Interviewer: What surface does the binder cover?

Designer: A patch of helix, strand and loop on a PhnB-like domain-containing protein from the Mycobacterium ulcerans group. Nothing here is measured: all structures and effects on binding are computed.

Interviewer: The target sequence is: MISGTFVLDGVRFIGINGGPQFSFTEAVSFAVNCKDQDEVDYYWDRLTQGGEQSQCGWCKDRFGLSWQIVPDRLYELLSDPDPARAAAATTAMLGMRKIVVAELEEAVNAAGELTR

The starting minibinder is: DEEEKEEEIKELIEEVEELRKELAKLRREAREAGDESVNAEEIKEVKRRLVHALMRLAKVLNQMKNQ

The predicted pose of the binder on its target:
Amino acid sequence: MISGTFVLDGVRFIGINGGPQFSFTEAVSFAVNCKDQDEVDYYWDRLTQGGEQSQCGWCKDRFGLSWQIVPDRLYELLSDPDPARAAAATTAMLGMRKIVVAELEEAVNAAGELTR
Amino acid sequence: DEEEKEEEIKELIEEVEELRKELAKLRREAREAGDESVNAEEIKEVKRRLVHALMRLAKVLNQMKNQ
């Protein structure tokens, strides 16, 4: 089940298979908000089977539809009021494919120690 | 093309900077009010837009790398 998706008319948000007259572009994507790393890993693995891994939480499923797999923690880390901590989270995320919360936390914690 | 991606990157960087300024302002207002609930929903929305802009920026940067 795709998180945040409603079945409004049987298609999708279910327009995953919208027919050959449509093609998906990266201008259209769906986000999955994940409560923890286990959910990130679950959706990442399931959506990239037959699909494609990309950068910074982006992936494509086997139908070509673009997804962003977003841990809830990312919102707080990228918006940390300490600029050094926010920059560390941003830099770490830019070097990832699947987002790994533990690595973001490590980068942020290291930056926080340097700013003391 | 490459020029279009470079312009999109510039626009996204500007958007990120503006979102960070807005977030700082909203947080300052809540702090000055002494009430963390002040601007809570706007702060949540700005965080969402910030993350989305950063993830879009990452996508465009990766596309240029594959040229």
């Amino acid at each position: 089940m795709i998180s945040g998706t409603f079945v409004l008319d049987g298609v999708r948000f279910i327009g995953i298979n919208g027919g050959p007259q449509f093609s998906f572009t990266e201008a259209v994507s769906f986000a999955v908000n994940c409560k923890d790393q286990d959910e990130v890993d679950y959706y990442w693995d399931r959506l990239t089977q037959g699909g494609e891994q990309s950068q910074c939480g982006w992936c494509k499923d086997r139908f070509g539809l673009s997804w962003q797999i977003v841990p809830d923690r990312l919102y707080e880390l990228l918006s940390d009021p300490d600029p050094a901590r926010a920059a560390a989270a941003t830099t770490a995320m830019l070097g990832m494919r699947k987002i790994v919360v533990a690595e973001l936390e490590e980068a942020v914690n290291a930056a926080g120690e340097l700013t003391r | 093309d490459e020029e279009e991606k470079e312009e999109e990157i510039k626009e996204l960087i500007e958007e990120v900077e503006e979102l960070r300024k807005e977030l700082a302002k909203l947080r300052r207002e809540a702090r000055e009010a002494g009430d963390e609930s002040v601007n809570a929903e706007e702060i949540k929305e700005v965080k969402r837009r910030l993350v989305h802009a950063l993830m879009r920026l990452a996508k465009v940067l990766n596309q240029m790398k594959n040229q």

How do they meet?

Designer: The binder's second helix runs from target Tyr75 and Leu78, past Met93 and Trp58, to Glu26. Its first helix reaches target Leu78, Ser79 and Pro81. Each mutant carries swaps in the binder and is compared with the template, the best design so far.

Interviewer: Is R27F with Q63R beneficial, detrimental or neutral?

Designer: Predicted to be strongly detrimental. Binder Arg27 hydrogen-bonds to the backbone of target Ser79 and leans against Pro81; phenylalanine keeps neither contact. Arg63 turns a hydrogen bond with target Glu26 into a salt bridge, so position 27 is the likelier culprit.

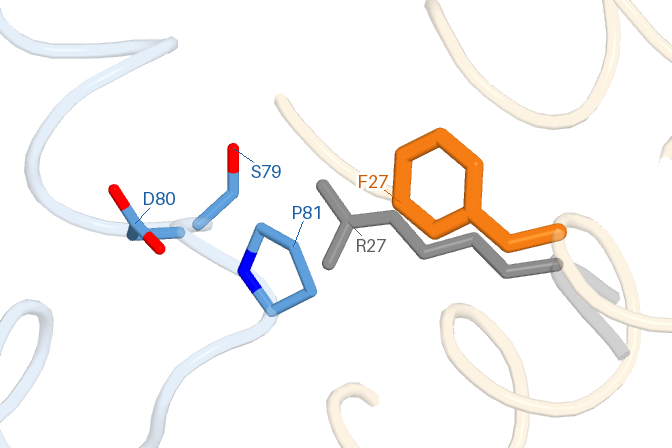
R27F near target Ser79, Asp80 and Pro81, with the old side chain gray, the new one orange and target residues blue. In every panel, a dashed line is a polar contact in that particular model; the discussion ignores those that don't recur across predictions.

Interviewer: Would A58G be worth keeping?

Designer: Yes, predicted binding improves, and this becomes the template. Alanine rests against target Cys56, while glycine only grazes Gln55, Cys56 and Leu94. Losing the methyl may let the helix settle better, though the contacts don't establish that.

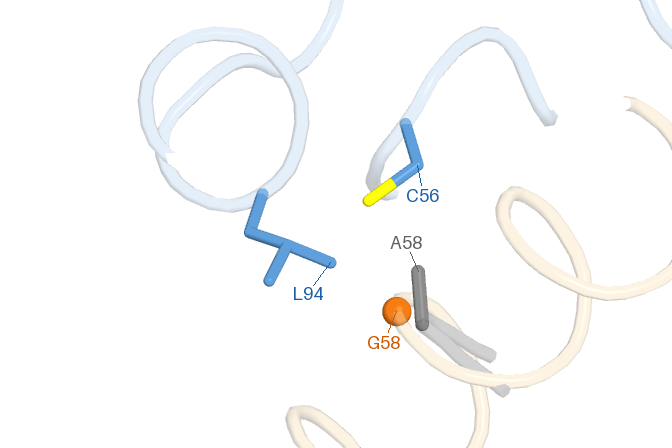
A58G beside target Cys56 and Leu94.

Interviewer: Is the K47E and K59H mutant the better binder?

Designer: No, predicted far worse. The binder loses Lys47's salt bridge to target Glu76 and Lys59's to Glu26. His59 preserves the other contacts and binder His52 gains a hydrogen bond to target Tyr75, but the lost charge pairing may outweigh that.

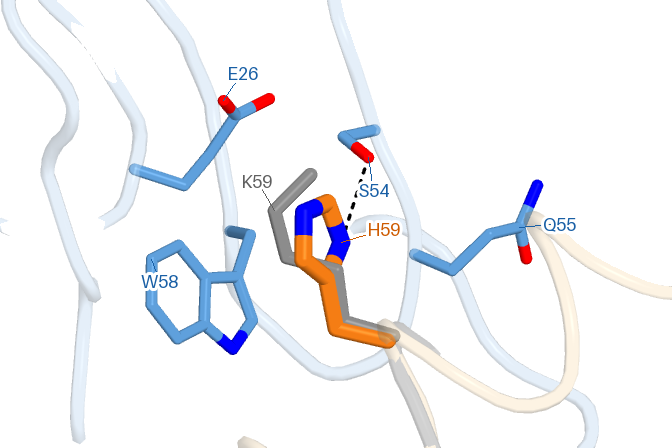
K59H among target Glu26, Ser54, Gln55 and Trp58.

Interviewer: How would you label R27K with K59E?

Designer: Detrimental, in the prediction. Lys27 only brushes target Ser79, losing arginine's backbone hydrogen bond. Glu59 still meets target Trp58, but loses the bond to Ser54 and puts negative charge near Glu26. Either swap could hurt.

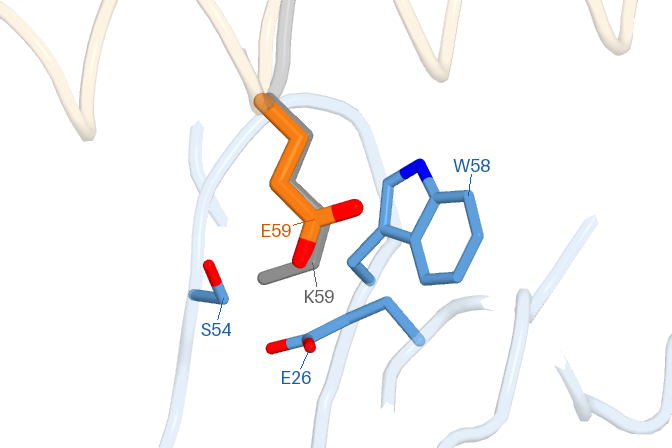
K59E with target Glu26, Ser54 and Trp58.

Interviewer: Is K47L with M55A worth adopting?

Designer: No, modelled binding declines sharply. Leu47 trades the bridge to target Glu76 for contact with Tyr75. Met55 nestles among target Gly57, Gln68, Val70 and Met93, whereas alanine touches only Trp58, probably leaving a hollow. Binder Arg20 also loses its hydrogen bond to target Leu78's backbone.

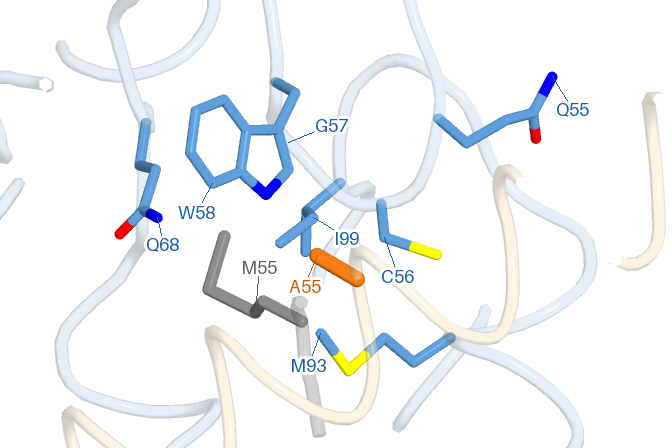
M55A with target Gly57, Trp58, Gln68, Met93 and their neighbors.

Interviewer: Does L23M with K47M make a better binder?

Designer: No, predicted much worse. Both methionines maintain contact with target Ser79, but the Glu76 bridge disappears, and binder Lys59 lies less snugly against target Glu26. Repeated setbacks suggest Lys47's charge matters, though these mutants never isolate it.

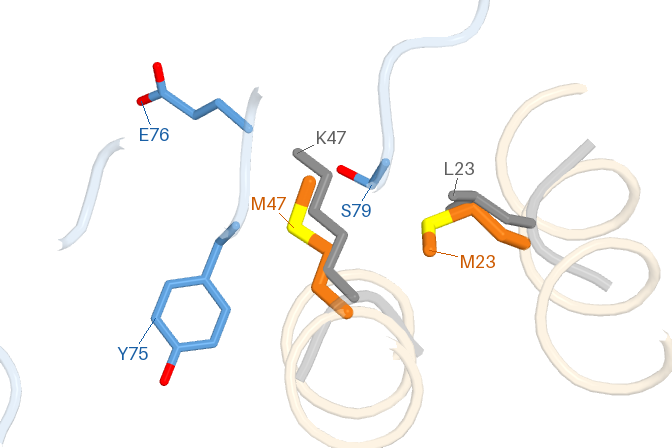
K47M and L23M near target Tyr75, Glu76 and Ser79.

Interviewer: Which label fits L54F?

Designer: Predicted detrimental. Phenylalanine keeps leucine's contact with target Leu78 and reaches Thr90, but binder Arg20 loses its backbone hydrogen bond. The bulky ring may nudge the binder out of position.

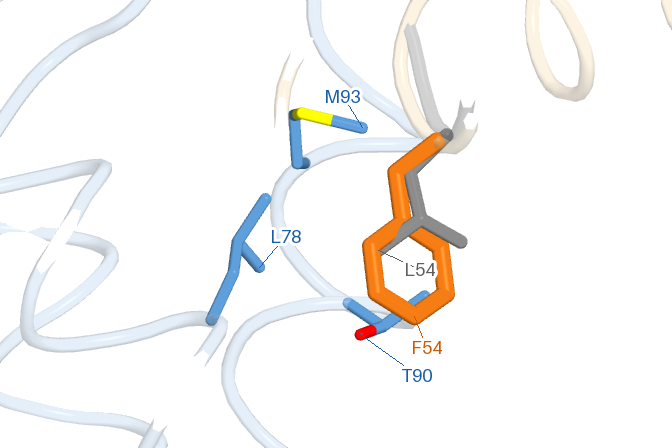
L54F among target Leu78, Thr90 and Met93.

Interviewer: Would you keep L50Q with N62V?

Designer: No, computed binding declines. Leu50 sits against target Ser79, while polar glutamine merely skims Leu78 and Ser79. Val62 touches target Gln55 as asparagine does. Hydrogen bonds from binder Arg20 and Lys59 also go, and the blame can't be divided.

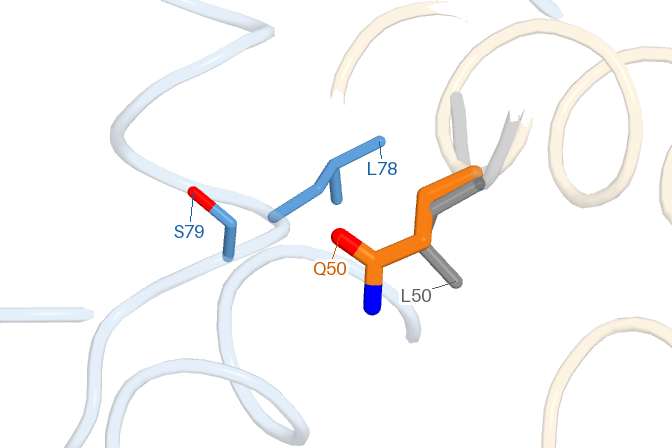
L50Q beside target Leu78 and Ser79.

Interviewer: Is N62S the better binder?

Designer: No, predicted comparable. Serine still touches target Gln55, and binder Arg27 gains a hydrogen bond to target Ser79 without evident benefit. One small polar residue seems to serve like the other.

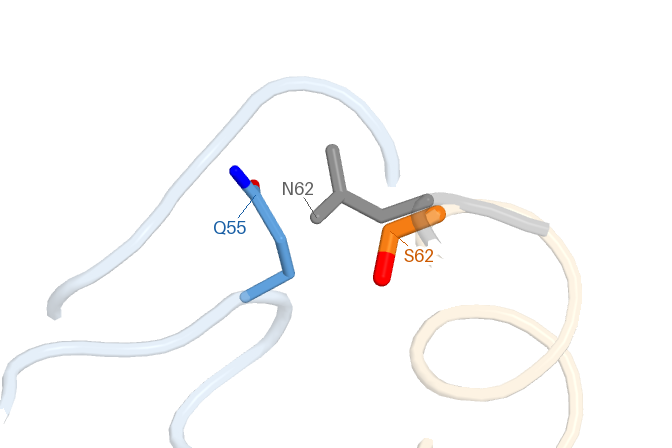
N62S next to target Gln55.

Interviewer: What label does K59L with N62W get?

Designer: Beneficial, by prediction, and both swaps enter the template. Leu59 gives up the salt bridge to target Glu26 and the hydrogen bond to Ser54, but still lies against Glu26 and Trp58. Trp62 adds a hydrogen bond to target Gln55 while resting against it. Neither swap earns sole credit, but a positive charge at 59 appears dispensable in this pairing.

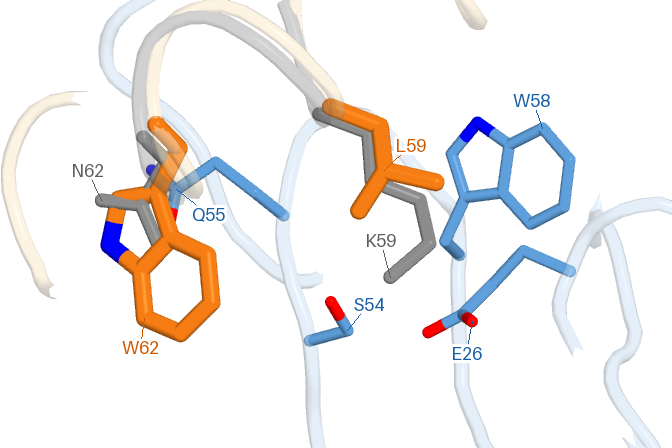
K59L and N62W with target Glu26, Ser54, Gln55 and Trp58.

Interviewer: Is E17A with L54I worth keeping?

Designer: Not especially; predicted binding barely changes. Position 17 has no lasting hold on the target either way. Ile54 keeps target Leu78 and adds Met93, suggesting that a leucine-sized side chain fits where phenylalanine's ring is awkward.

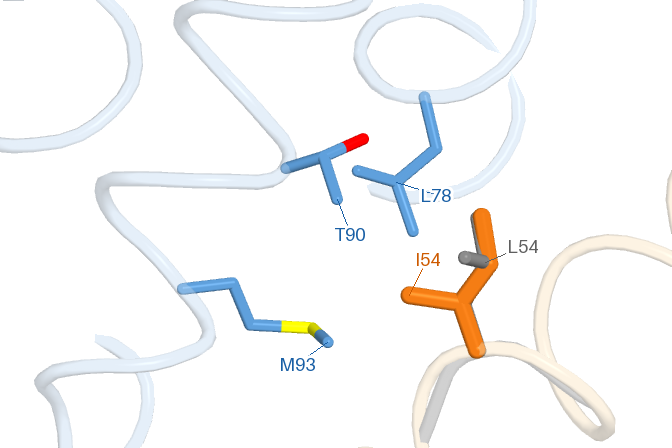
L54I among target Leu78, Thr90 and Met93.

Interviewer: Does N39Y with L61M bind better?

Designer: No, predicted about equal. Position 39 is in the binder's loop and 61 in its second helix, and neither engages the target consistently, before or after.

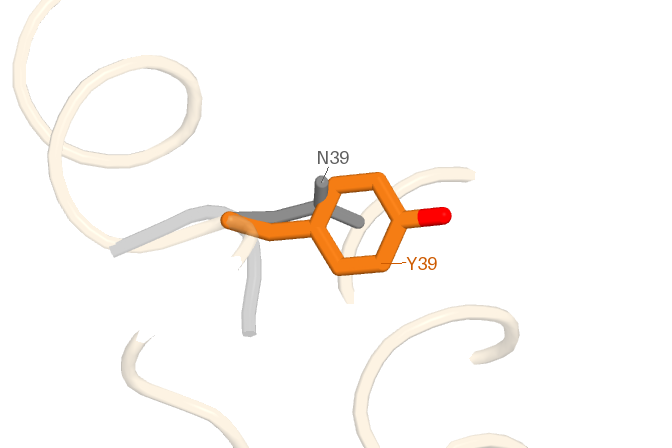
N39Y, with no target residue close enough to be drawn.

Interviewer: How do you classify R48Y with Q63E?

Designer: Predicted neutral. Tyr48 lies against target Tyr75 as arginine does, and binder His52 gains a hydrogen bond to that tyrosine. Glu63 exchanges a hydrogen bond to target Glu26 for a like-charge encounter, with no net cost apparent.

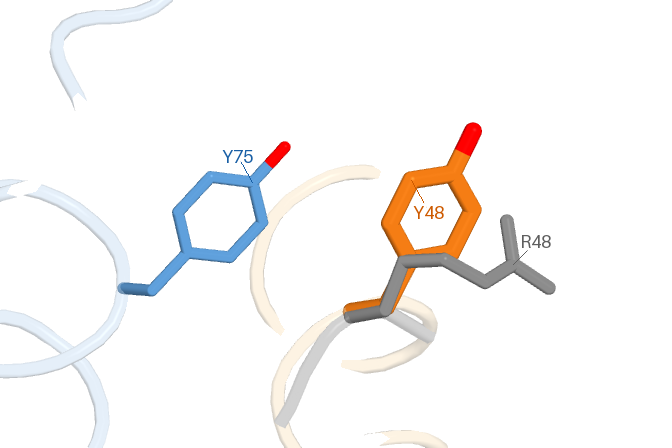
R48Y beside target Tyr75.

Interviewer: Would R48Y with L54I be worth adopting?

Designer: Not really; modelled binding hardly moves. Tyr48 keeps target Tyr75, Ile54 adds Met93 to Leu78, and the bond from binder His52 appears again. Extra contacts need not mean a better design.

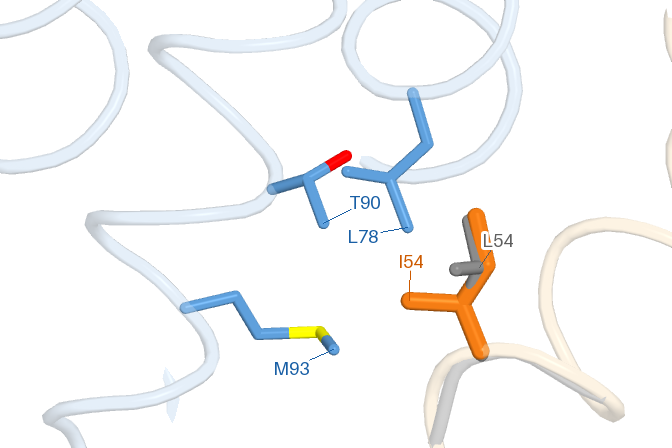
L54I with target Leu78, Thr90 and Met93.

Interviewer: Is E36T with R48Y the better binder?

Designer: No, predicted similar. Loop position 36 makes no sustained target contact as glutamate or threonine, while Tyr48 and binder His52 meet target Tyr75 as before.

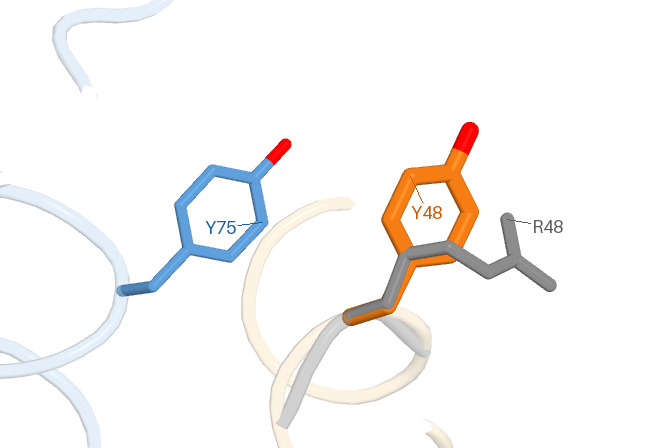
R48Y next to target Tyr75.

Interviewer: And the label for R48Y alone?

Designer: Neutral, as computed. Target Tyr75 seems to accept an aromatic ring or arginine's long side chain equally, despite the added bond from binder His52. This also suggests that Q63E costs little.

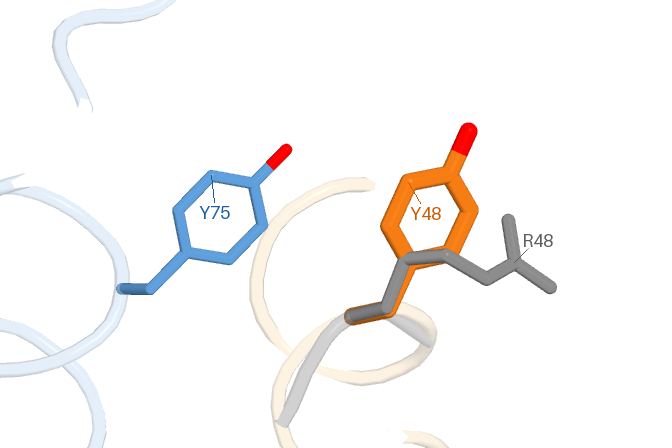
R48Y and target Tyr75.

Interviewer: Which design comes out best?

Designer: The one carrying A58G, K59L and N62W, predicted to bind far better than the start, with a confidently modelled interface. Its sequence is: DEEEKEEEIKELIEEVEELRKELAKLRREAREAGDESVNAEEIKEVKRRLVHALMRLGLVLWQMKNQ

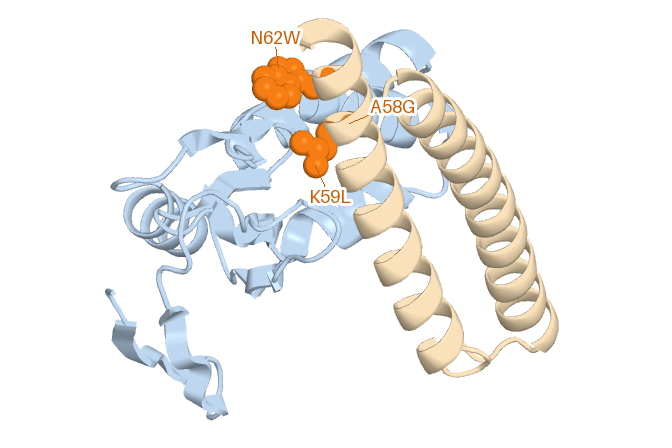
The final complex, with the target pale blue, the binder pale orange and side chains that differ from the start as orange spheres.

Interviewer: What does this target want from a binder?

Designer: The predictions favor a nonpolar center: binder Leu50, Val51 and Leu54 against the target helix bearing Leu78, and Met55 reaching Val70 and Met93. At one end they favor Arg20 and Arg27 bonding to the target backbone, and Lys47 pairing with Glu76. At the other they favor glycine at 58, and Leu59 together with Trp62 against target Glu26, Trp58 and Gln55. Binder His52 and Arg56 add hydrogen bonds to target Gln68 and the Glu26 backbone.

Position 48 tolerates tyrosine, and 54 isoleucine. The predictions disfavor phenylalanine at 54. They also caution against replacing Arg27 or Lys47, shrinking Met55, making 50 polar or making 59 acidic, although that evidence comes only from paired swaps.